Biochemist: What is the target, and where is the binder meant to sit?

Structural biologist: It is a rubrerythrin diiron-binding domain-containing protein from a Cloacimonadota bacterium, possibly just one domain of it. The site is a largely helical surface mixing hydrophobic and charged side chains. Every structure and outcome we discuss is computed, not measured.

Biochemist: Here is the target sequence: MSLVFSGPEVIEMAIRTEENGEKFYTSHAEKAEVESVKSLFTYLANEEAKHIEDFSKLYDIVKETGETIFGDYEEFKAYMGTFADSKFLTNFTAEADKIKDSTDVQEVIEFAIGFEKETLLFYYGLLEYISEKGRDIVKNIIEQEKAHVEKLTSIKSVL

And the starting binder, a 66-residue minibinder: SRESLRREARRAQRRFRAAARVLRDHLDDSDGGGDDDDREFHRLFAEMVEAYDTFRDALQRYRANQ

Here is the predicted structure of the unmutated complex.
């Protein structure tokens, strides 16, 4: 069944996404045998932890200000519902479990790249919802997620 | 008019959402990373960003006409 949510629930989904990312990167940093991979995953885990704090502040802003969307709320719900079957946003635990014991570093990095790319797409969707007060928070996170894709792609190419 | 600006913003919003869905479909169909997949991602991402910027501009014009 497709996810049905309010504006604050969209921010909760973002928080859960960052929590999933933090756990994923922490776990694979602990298992990593290549020092550069271990360092990158540790760095990314710390970045996800900072984003959890940022989205928590945004949740409070949205909850207290009563943020409203431009246009038809049913269309917004339908658009955000397209993430309901997402491998990385709603099915993350099951998908990450499939590779939790993988010794193929390329497989783990490719999973991470897919995660970061879908997160970018999802957070651009948030920009449609977020007021000016919260927009800089989301824009800054988007820039950091773009850098995450670049770092993961770069390390993948030299392994 | 305000209604005309609202319709323009709504059309731009739908175009942004359509570009986002195209990128979403690409990510769902991707078999992992290849140079072609990465190049297509960046192309579609840039198109989505451009559509968002267009929507943002139209929305600002609509709201400034309050």
């Amino acid at each position: 069944m497709s996810l049905v949510f309010s504006g604050p629930e969209v921010i909760e989904m973002a928080i859960r996404t960052e929590e999933n990312g933090e756990k994923f990167y922490t776990s694979h940093a602990e298992k990593a045998e290549v020092e550069s991979v271990k360092s990158l995953f540790t760095y990314l885990a710390n970045e996800e932890a900072k984003h959890i704090e940022d989205f928590s502040k945004l949740y409070d802003i949205v909850k207290e200000t009563g943020e409203t969307i431009f246009g038809d709320y049913e269309e917004f719900k339908a658009y955000m519902g397209t993430f309901a079957d997402s491998k990385f946003l709603t099915n993350f635990t099951a998908e990450a479990d499939k590779i939790k014991d993988s010794t193929d570093v390329q497989e783990v990095i490719e999973f991470a790249i897919g995660f970061e790319k879908e997160t970018l797409l999802f957070y651009y969707g948030l920009l449609e919802y977020i007021s000016e007060k919260g927009r800089d928070i989301v824009k800054n996170i988007i820039e950091q997620e773009k850098a995450h894709v670049e770092k993961l792609t770069s390390i993948k190419s030299v392994l | 008019s305000r209604e005309s600006l609202r319709r323009e913003a709504r059309r731009a919003q739908r175009r942004f959402r359509a570009a986002a869905r195209v990128l979403r479909d690409h990510l769902d169909d991707s078999d992992g990373g290849g140079d072609d997949d990465d190049r297509e991602f960046h192309r579609l991402f840039a198109e989505m960003v451009e559509a968002y910027d267009t929507f943002r501009d139209a929305l600002q014009r609509y709201r400034a006409n309050q």

How do they meet?

Structural biologist: The binder lays two helices, joined by a loop, across the target's F70 and its stretch from K117 to R135. Every residue I number 70 or higher is the target's, and the rest are the binder's. Each mutant is built on the best design so far, the incumbent, and compared with it.

Biochemist: Are F16W, R24F, F45D and L59D together likely to strengthen binding?

Structural biologist: No, they probably weaken it greatly, and no reliable pose emerges. In the incumbent, F16 rests on Y124 and E128, R24 hydrogen-bonds to the T82 backbone, F45 covers L120, Y124 and K146, and L59 touches F70. Placing aspartates against hydrophobic surface is plausibly costly, but no single mutation can be blamed.

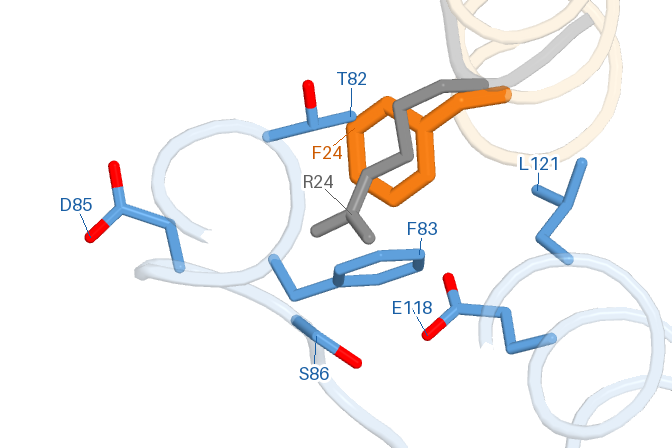
R24F near the target's T82, F83 and L121, with the old side chain gray, the new one orange and target residues blue. Dashes in these pictures mark polar contacts in a single prediction; only those that persist from model to model count as bonds in the text.

Biochemist: Is the A20Y mutant an improvement over the incumbent?

Structural biologist: No, it's predicted to be on par. In the first helix, A20 touches Y79, whereas tyrosine reaches L121 and G125 and hydrogen-bonds to the L121 backbone. Meanwhile R6 and A9 lose F70, so gains and losses may cancel.

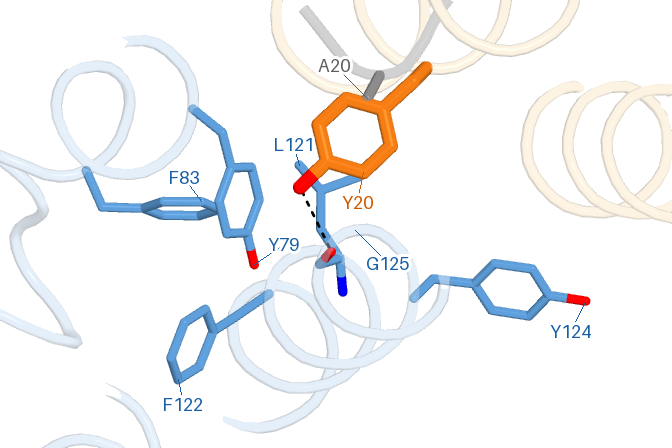
A20Y with the target's Y79, L121 and G125.

Biochemist: I need a binder at least as good as the incumbent. Does R10Q, Q13A, F16K and Y52T clear that bar?

Structural biologist: Yes, it's predicted to match it, in a shifted pose. Position 10 gives up its salt bridge to E75, and position 13 its hydrogen bonds to F70 and E128. K16 moves to Y79 and hydrogen-bonds to the G125 backbone, while T52 keeps Y124 but loses L127. New contacts, including a hydrogen bond from D28 to the K87 backbone, may compensate.

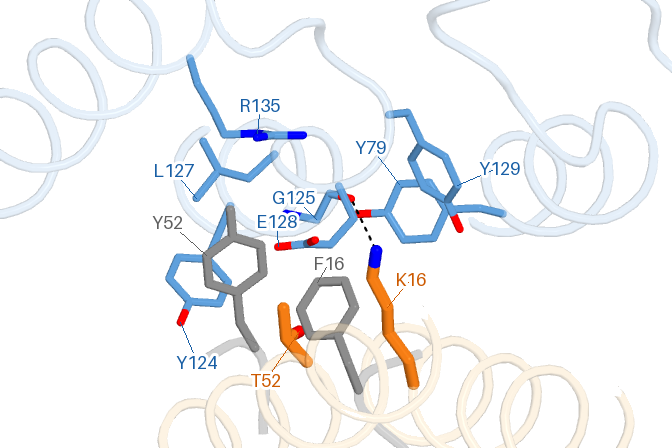
F16K and Y52T with the target's Y79, Y124, G125 and L127.

Biochemist: If the binder carried R10I, Q13L, F41T and L59F, would binding get stronger?

Structural biologist: No, it's expected to weaken sharply, with no dependable pose. The polar groups that bond to E75 and E128 go, as does the F41 ring lying against K117, and L59 grows beside F70. The previous mutant tolerates losing those polar groups, so I suspect position 41 or 59, without proof.

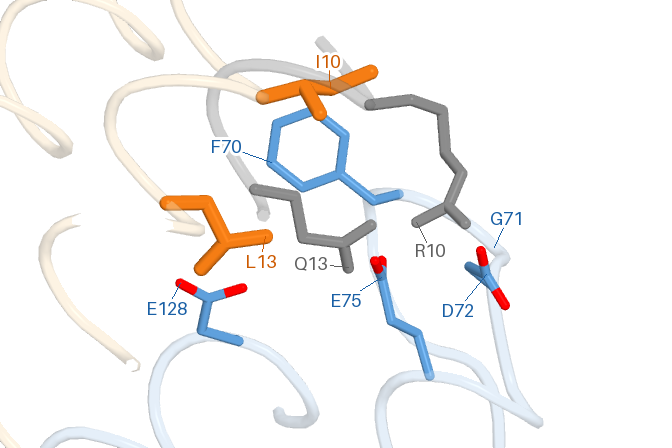
Q13L and R10I near the target's F70, E75 and E128.

Biochemist: Evaluate F41L alone: better binder, worse binder, or equivalent?

Structural biologist: A far worse binder in the prediction, which can't place it with confidence. F41, in the second helix, lies against K117, whose long hydrocarbon stem suits a flat ring. Leucine is hydrophobic too, so I infer that size or aromatic shape matters here.

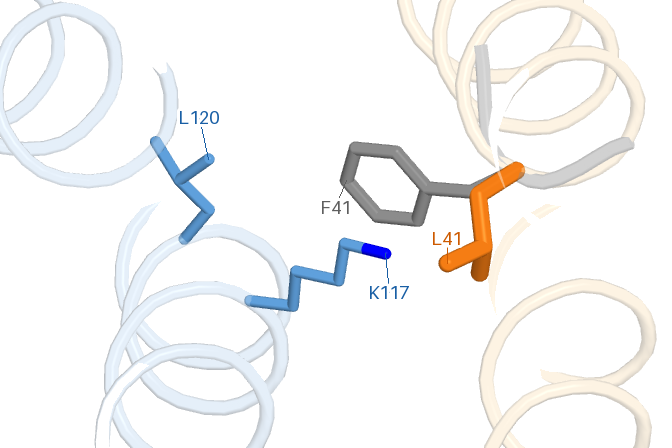
F41L laid onto the earlier design's pose, with the target's K117 and L120.

Biochemist: Is G33Y likely to strengthen binding?

Structural biologist: No, probably neutral. This loop glycine only grazes E110 and K156. Tyrosine settles against E110 and its backbone hydrogen-bonds to K156, but Q13 loses its bond to E128. The loop seems to accept bulk here without profiting.

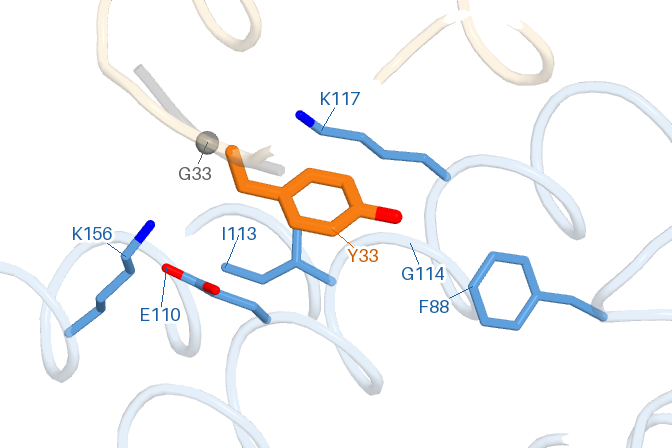
G33Y with the target's E110 and K156.

Biochemist: Does D38L improve on the incumbent?

Structural biologist: No, it's predicted to be on par. The loop trades a salt bridge with K117 for a leucine contact with T153, and R24 slips off F83. That bridge looks dispensable here, perhaps because exposed charge pairs compete with water.

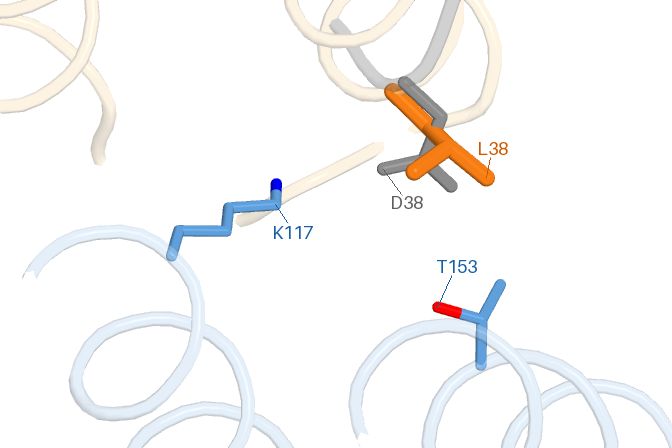
D38L with the target's K117 and T153.

Biochemist: Is a mutant with R10F, G33A, F55I and L59I at least as good as the incumbent?

Structural biologist: Yes, the prediction has it level. F10 keeps F70 and G71 but forfeits the E75 salt bridge, and A33 makes a backbone hydrogen bond to K156. I55 keeps E128 while losing F70, which I59 still touches. The surface around F70 appears tolerant of such swaps.

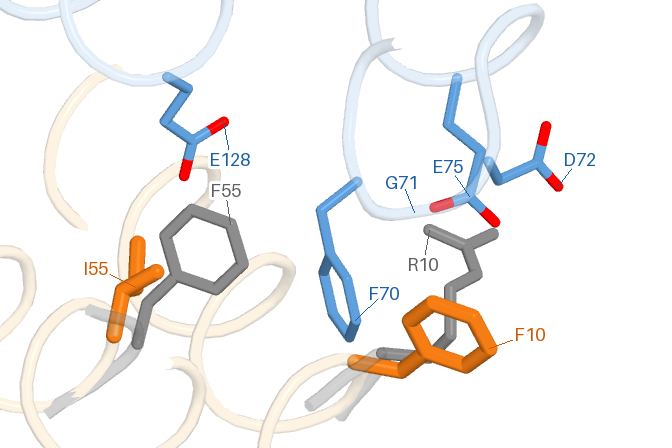
R10F and F55I with the target's F70, G71, E75 and E128.

Biochemist: Would R10K, L27A, Y52W and Y62F make binding stronger?

Structural biologist: No, it's predicted to weaken drastically, leaving no trustworthy pose. R10K and Y62F are conservative changes beside F70. L27A removes most of a side chain resting on K117 and E118, and Y52W enlarges one against Y124 and L127. A gap or a clash could be responsible, but I can't separate them.

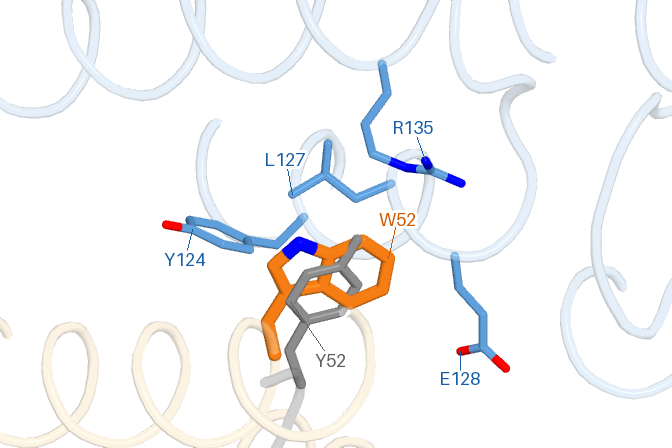
Y52W near the target's Y124 and L127.

Biochemist: How about A9I, R10Y, F45V and R56W: better, worse or equivalent?

Structural biologist: Much worse, by prediction. I9 still meets F70, but Y10 merely brushes G71. V45 retains L120 and Y124 without reaching K146, W56 leans on E132 and R135 but loses arginine's salt bridge to E132, and Y52 comes off Y124. Thinner coverage around Y124 may contribute, though F41 gains L120 and V149.

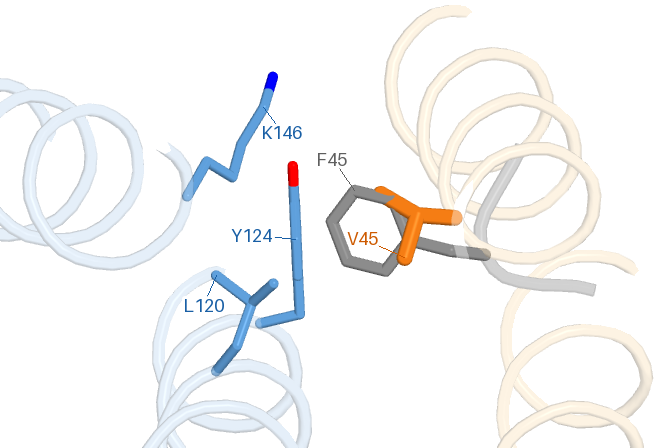
F45V with the target's L120, Y124 and K146.

Biochemist: Is F41W likely to strengthen binding?

Structural biologist: Yes, likely, and this mutant becomes the incumbent. Tryptophan keeps phenylalanine's contact with K117 and extends to L120 and V149, while R14 gains a salt bridge with E75. The broader ring presumably buries more hydrophobic surface, which fits the poor showing of leucine.

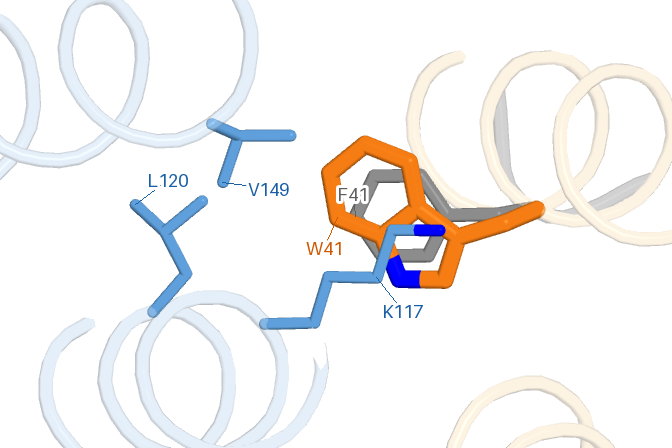
F41W with the target's K117, L120 and V149.

Biochemist: Is F45Q an improvement over this incumbent, which carries W41?

Structural biologist: No, it's a predicted step backward. The ring in the second helix covers L120, Y124 and K146, whereas glutamine loses Y124 and only skims the others. The loop's bonds to K156 and K117 go too. This patch seems to want a large hydrophobic side chain, consistent with the mutants containing aspartate or valine here.

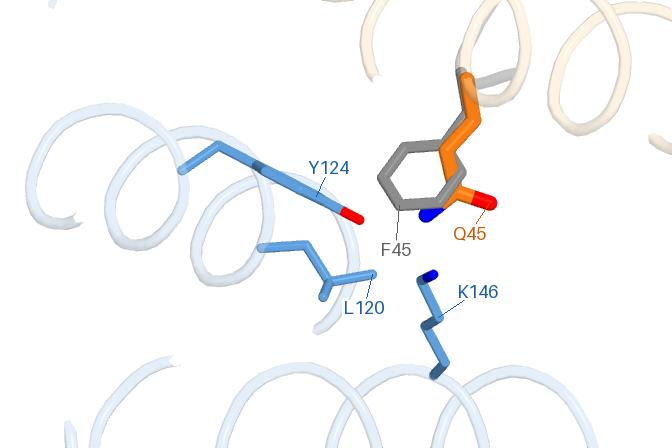
F45Q with the target's L120, Y124 and K146.

Biochemist: Does D38W at least match the incumbent?

Structural biologist: No, it's expected to fall short. Tryptophan swaps the K117 salt bridge for contact with T153, and F55 loses E128. Leucine makes the same swap harmlessly, so the contacts don't explain the difference. Bulk might matter, or the presence of W41.

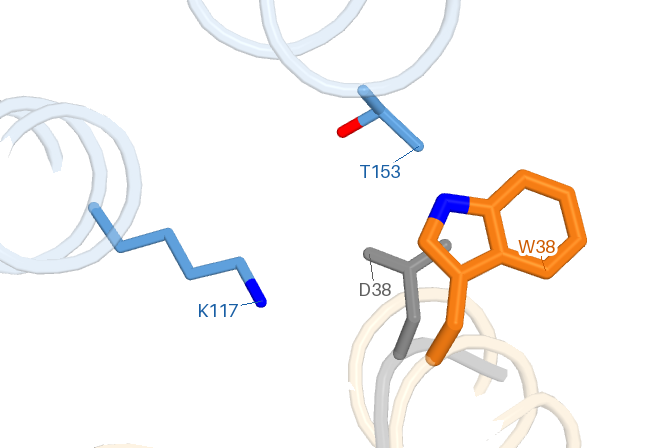
D38W with the target's K117 and T153.

Biochemist: If the binder carried W41Q, would binding get stronger?

Structural biologist: No, the prediction is that it would weaken greatly. Glutamine stays against K117 and even hydrogen-bonds to it, but abandons L120 and V149. D38 also ends up near the like-charged E110. A hydrogen bond apparently can't replace a broad aromatic face.

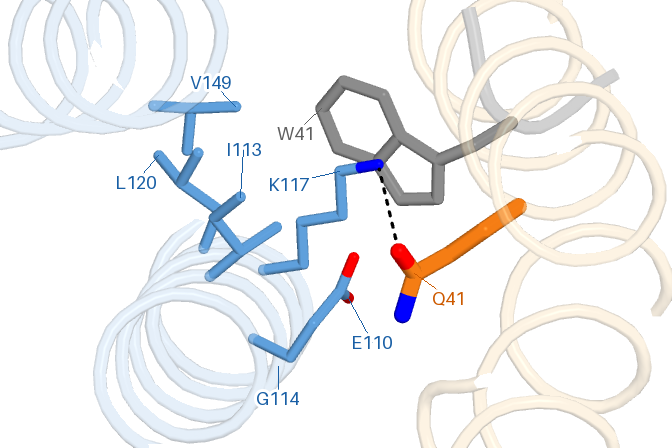
W41Q with the target's K117, L120 and V149.

Biochemist: Evaluate R14K: better, worse or equivalent?

Structural biologist: Predicted to be equivalent. Arginine in the first helix forms a salt bridge with E75, which lysine hardly reaches. That suggests the bridge contributes little to the gain from F41W.

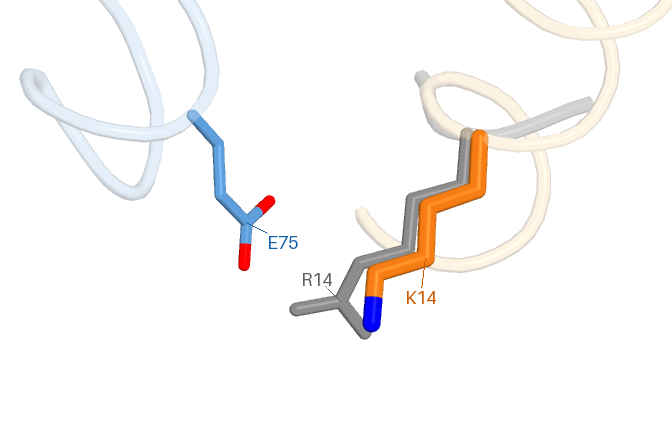
R14K with the target's E75.

Biochemist: Are A20Y, L27F, G32P and R56D together likely to strengthen binding?

Structural biologist: Yes, likely, and all of them carry forward into a new incumbent. The pose shifts, with R6, A9 and R10 leaving F70. Y20 exchanges Y79 for L121, Y124 and G125, hydrogen-bonding to the L121 backbone. F27 keeps leucine's K117 and E118 and adds F88, G114 and L121. P32 rests on F88 and G114, where glycine only grazes E110 and K156, and may stiffen the loop. D56 pairs with K139, replacing an arginine that pairs with E132 but sits near the positive R135. A20Y alone is neutral in the starting design, and no mutant isolates the others, so the credit goes to the set.

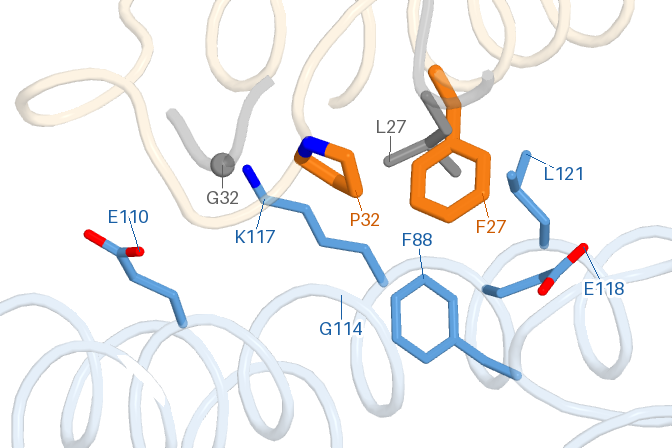
L27F and G32P with the target's F88, G114, K117, E118 and L121.

Biochemist: Do Y20H, R24P, D56S and R63K improve on that incumbent?

Structural biologist: No, they're a predicted step backward. H20 keeps the L121 backbone bond but turns from Y124 and G125 toward Y79 and F83. P24 still touches L121, though proline tends to disrupt helices. S56 loses the K139 salt bridge, and K63 loses arginine's bridge to E132 while staying near R135. The pose shifts back onto F70, and F27 loses F88 and G114. Any of these could contribute.

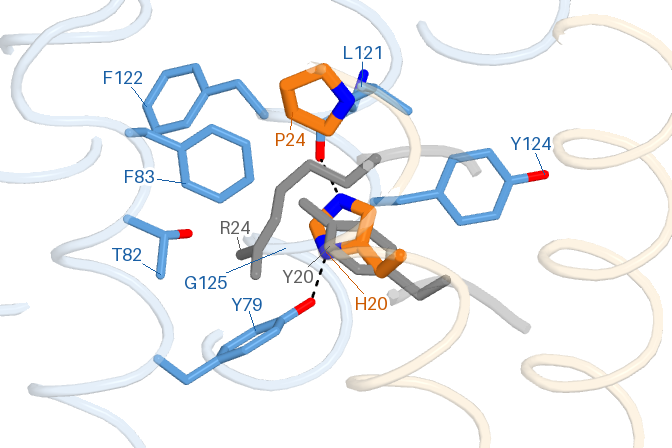
Y20H and R24P with the target's Y79, F83, L121 and Y124.

Biochemist: So which design comes out best?

Structural biologist: The one carrying A20Y, L27F, G32P, F41W and R56D. It is predicted to bind better than the start, with a confidently modelled interface.

Its sequence is: SRESLRREARRAQRRFRAAYRVLRDHFDDSDPGGDDDDREWHRLFAEMVEAYDTFDDALQRYRANQ

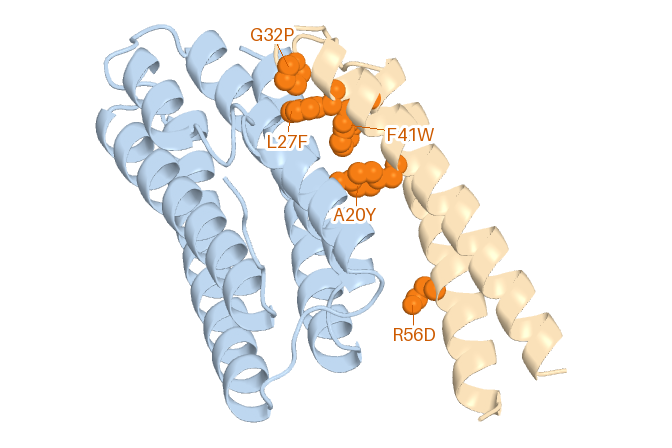
The final complex, with the target pale blue, the binder pale orange and side chains that differ from the start as orange spheres.

Biochemist: What does this target want from a binder?

Structural biologist: The predictions favor large aromatic side chains along the target's helix from K117 to Y124. The clearest evidence is at binder position 41, where tryptophan does best, although in the final pose its only steady partner is K117. Next comes phenylalanine at 45, over L120, Y124 and K146. As a group, they also favor tyrosine at 20 against L121, phenylalanine at 27 and proline at 32 against F88, and aspartate at 56 facing K139.

The F70 contacts and the salt bridges from positions 10 and 14 to E75 look negotiable. The predictions argue against smaller or polar side chains at 41 and 45, and against tryptophan at 38 alongside W41.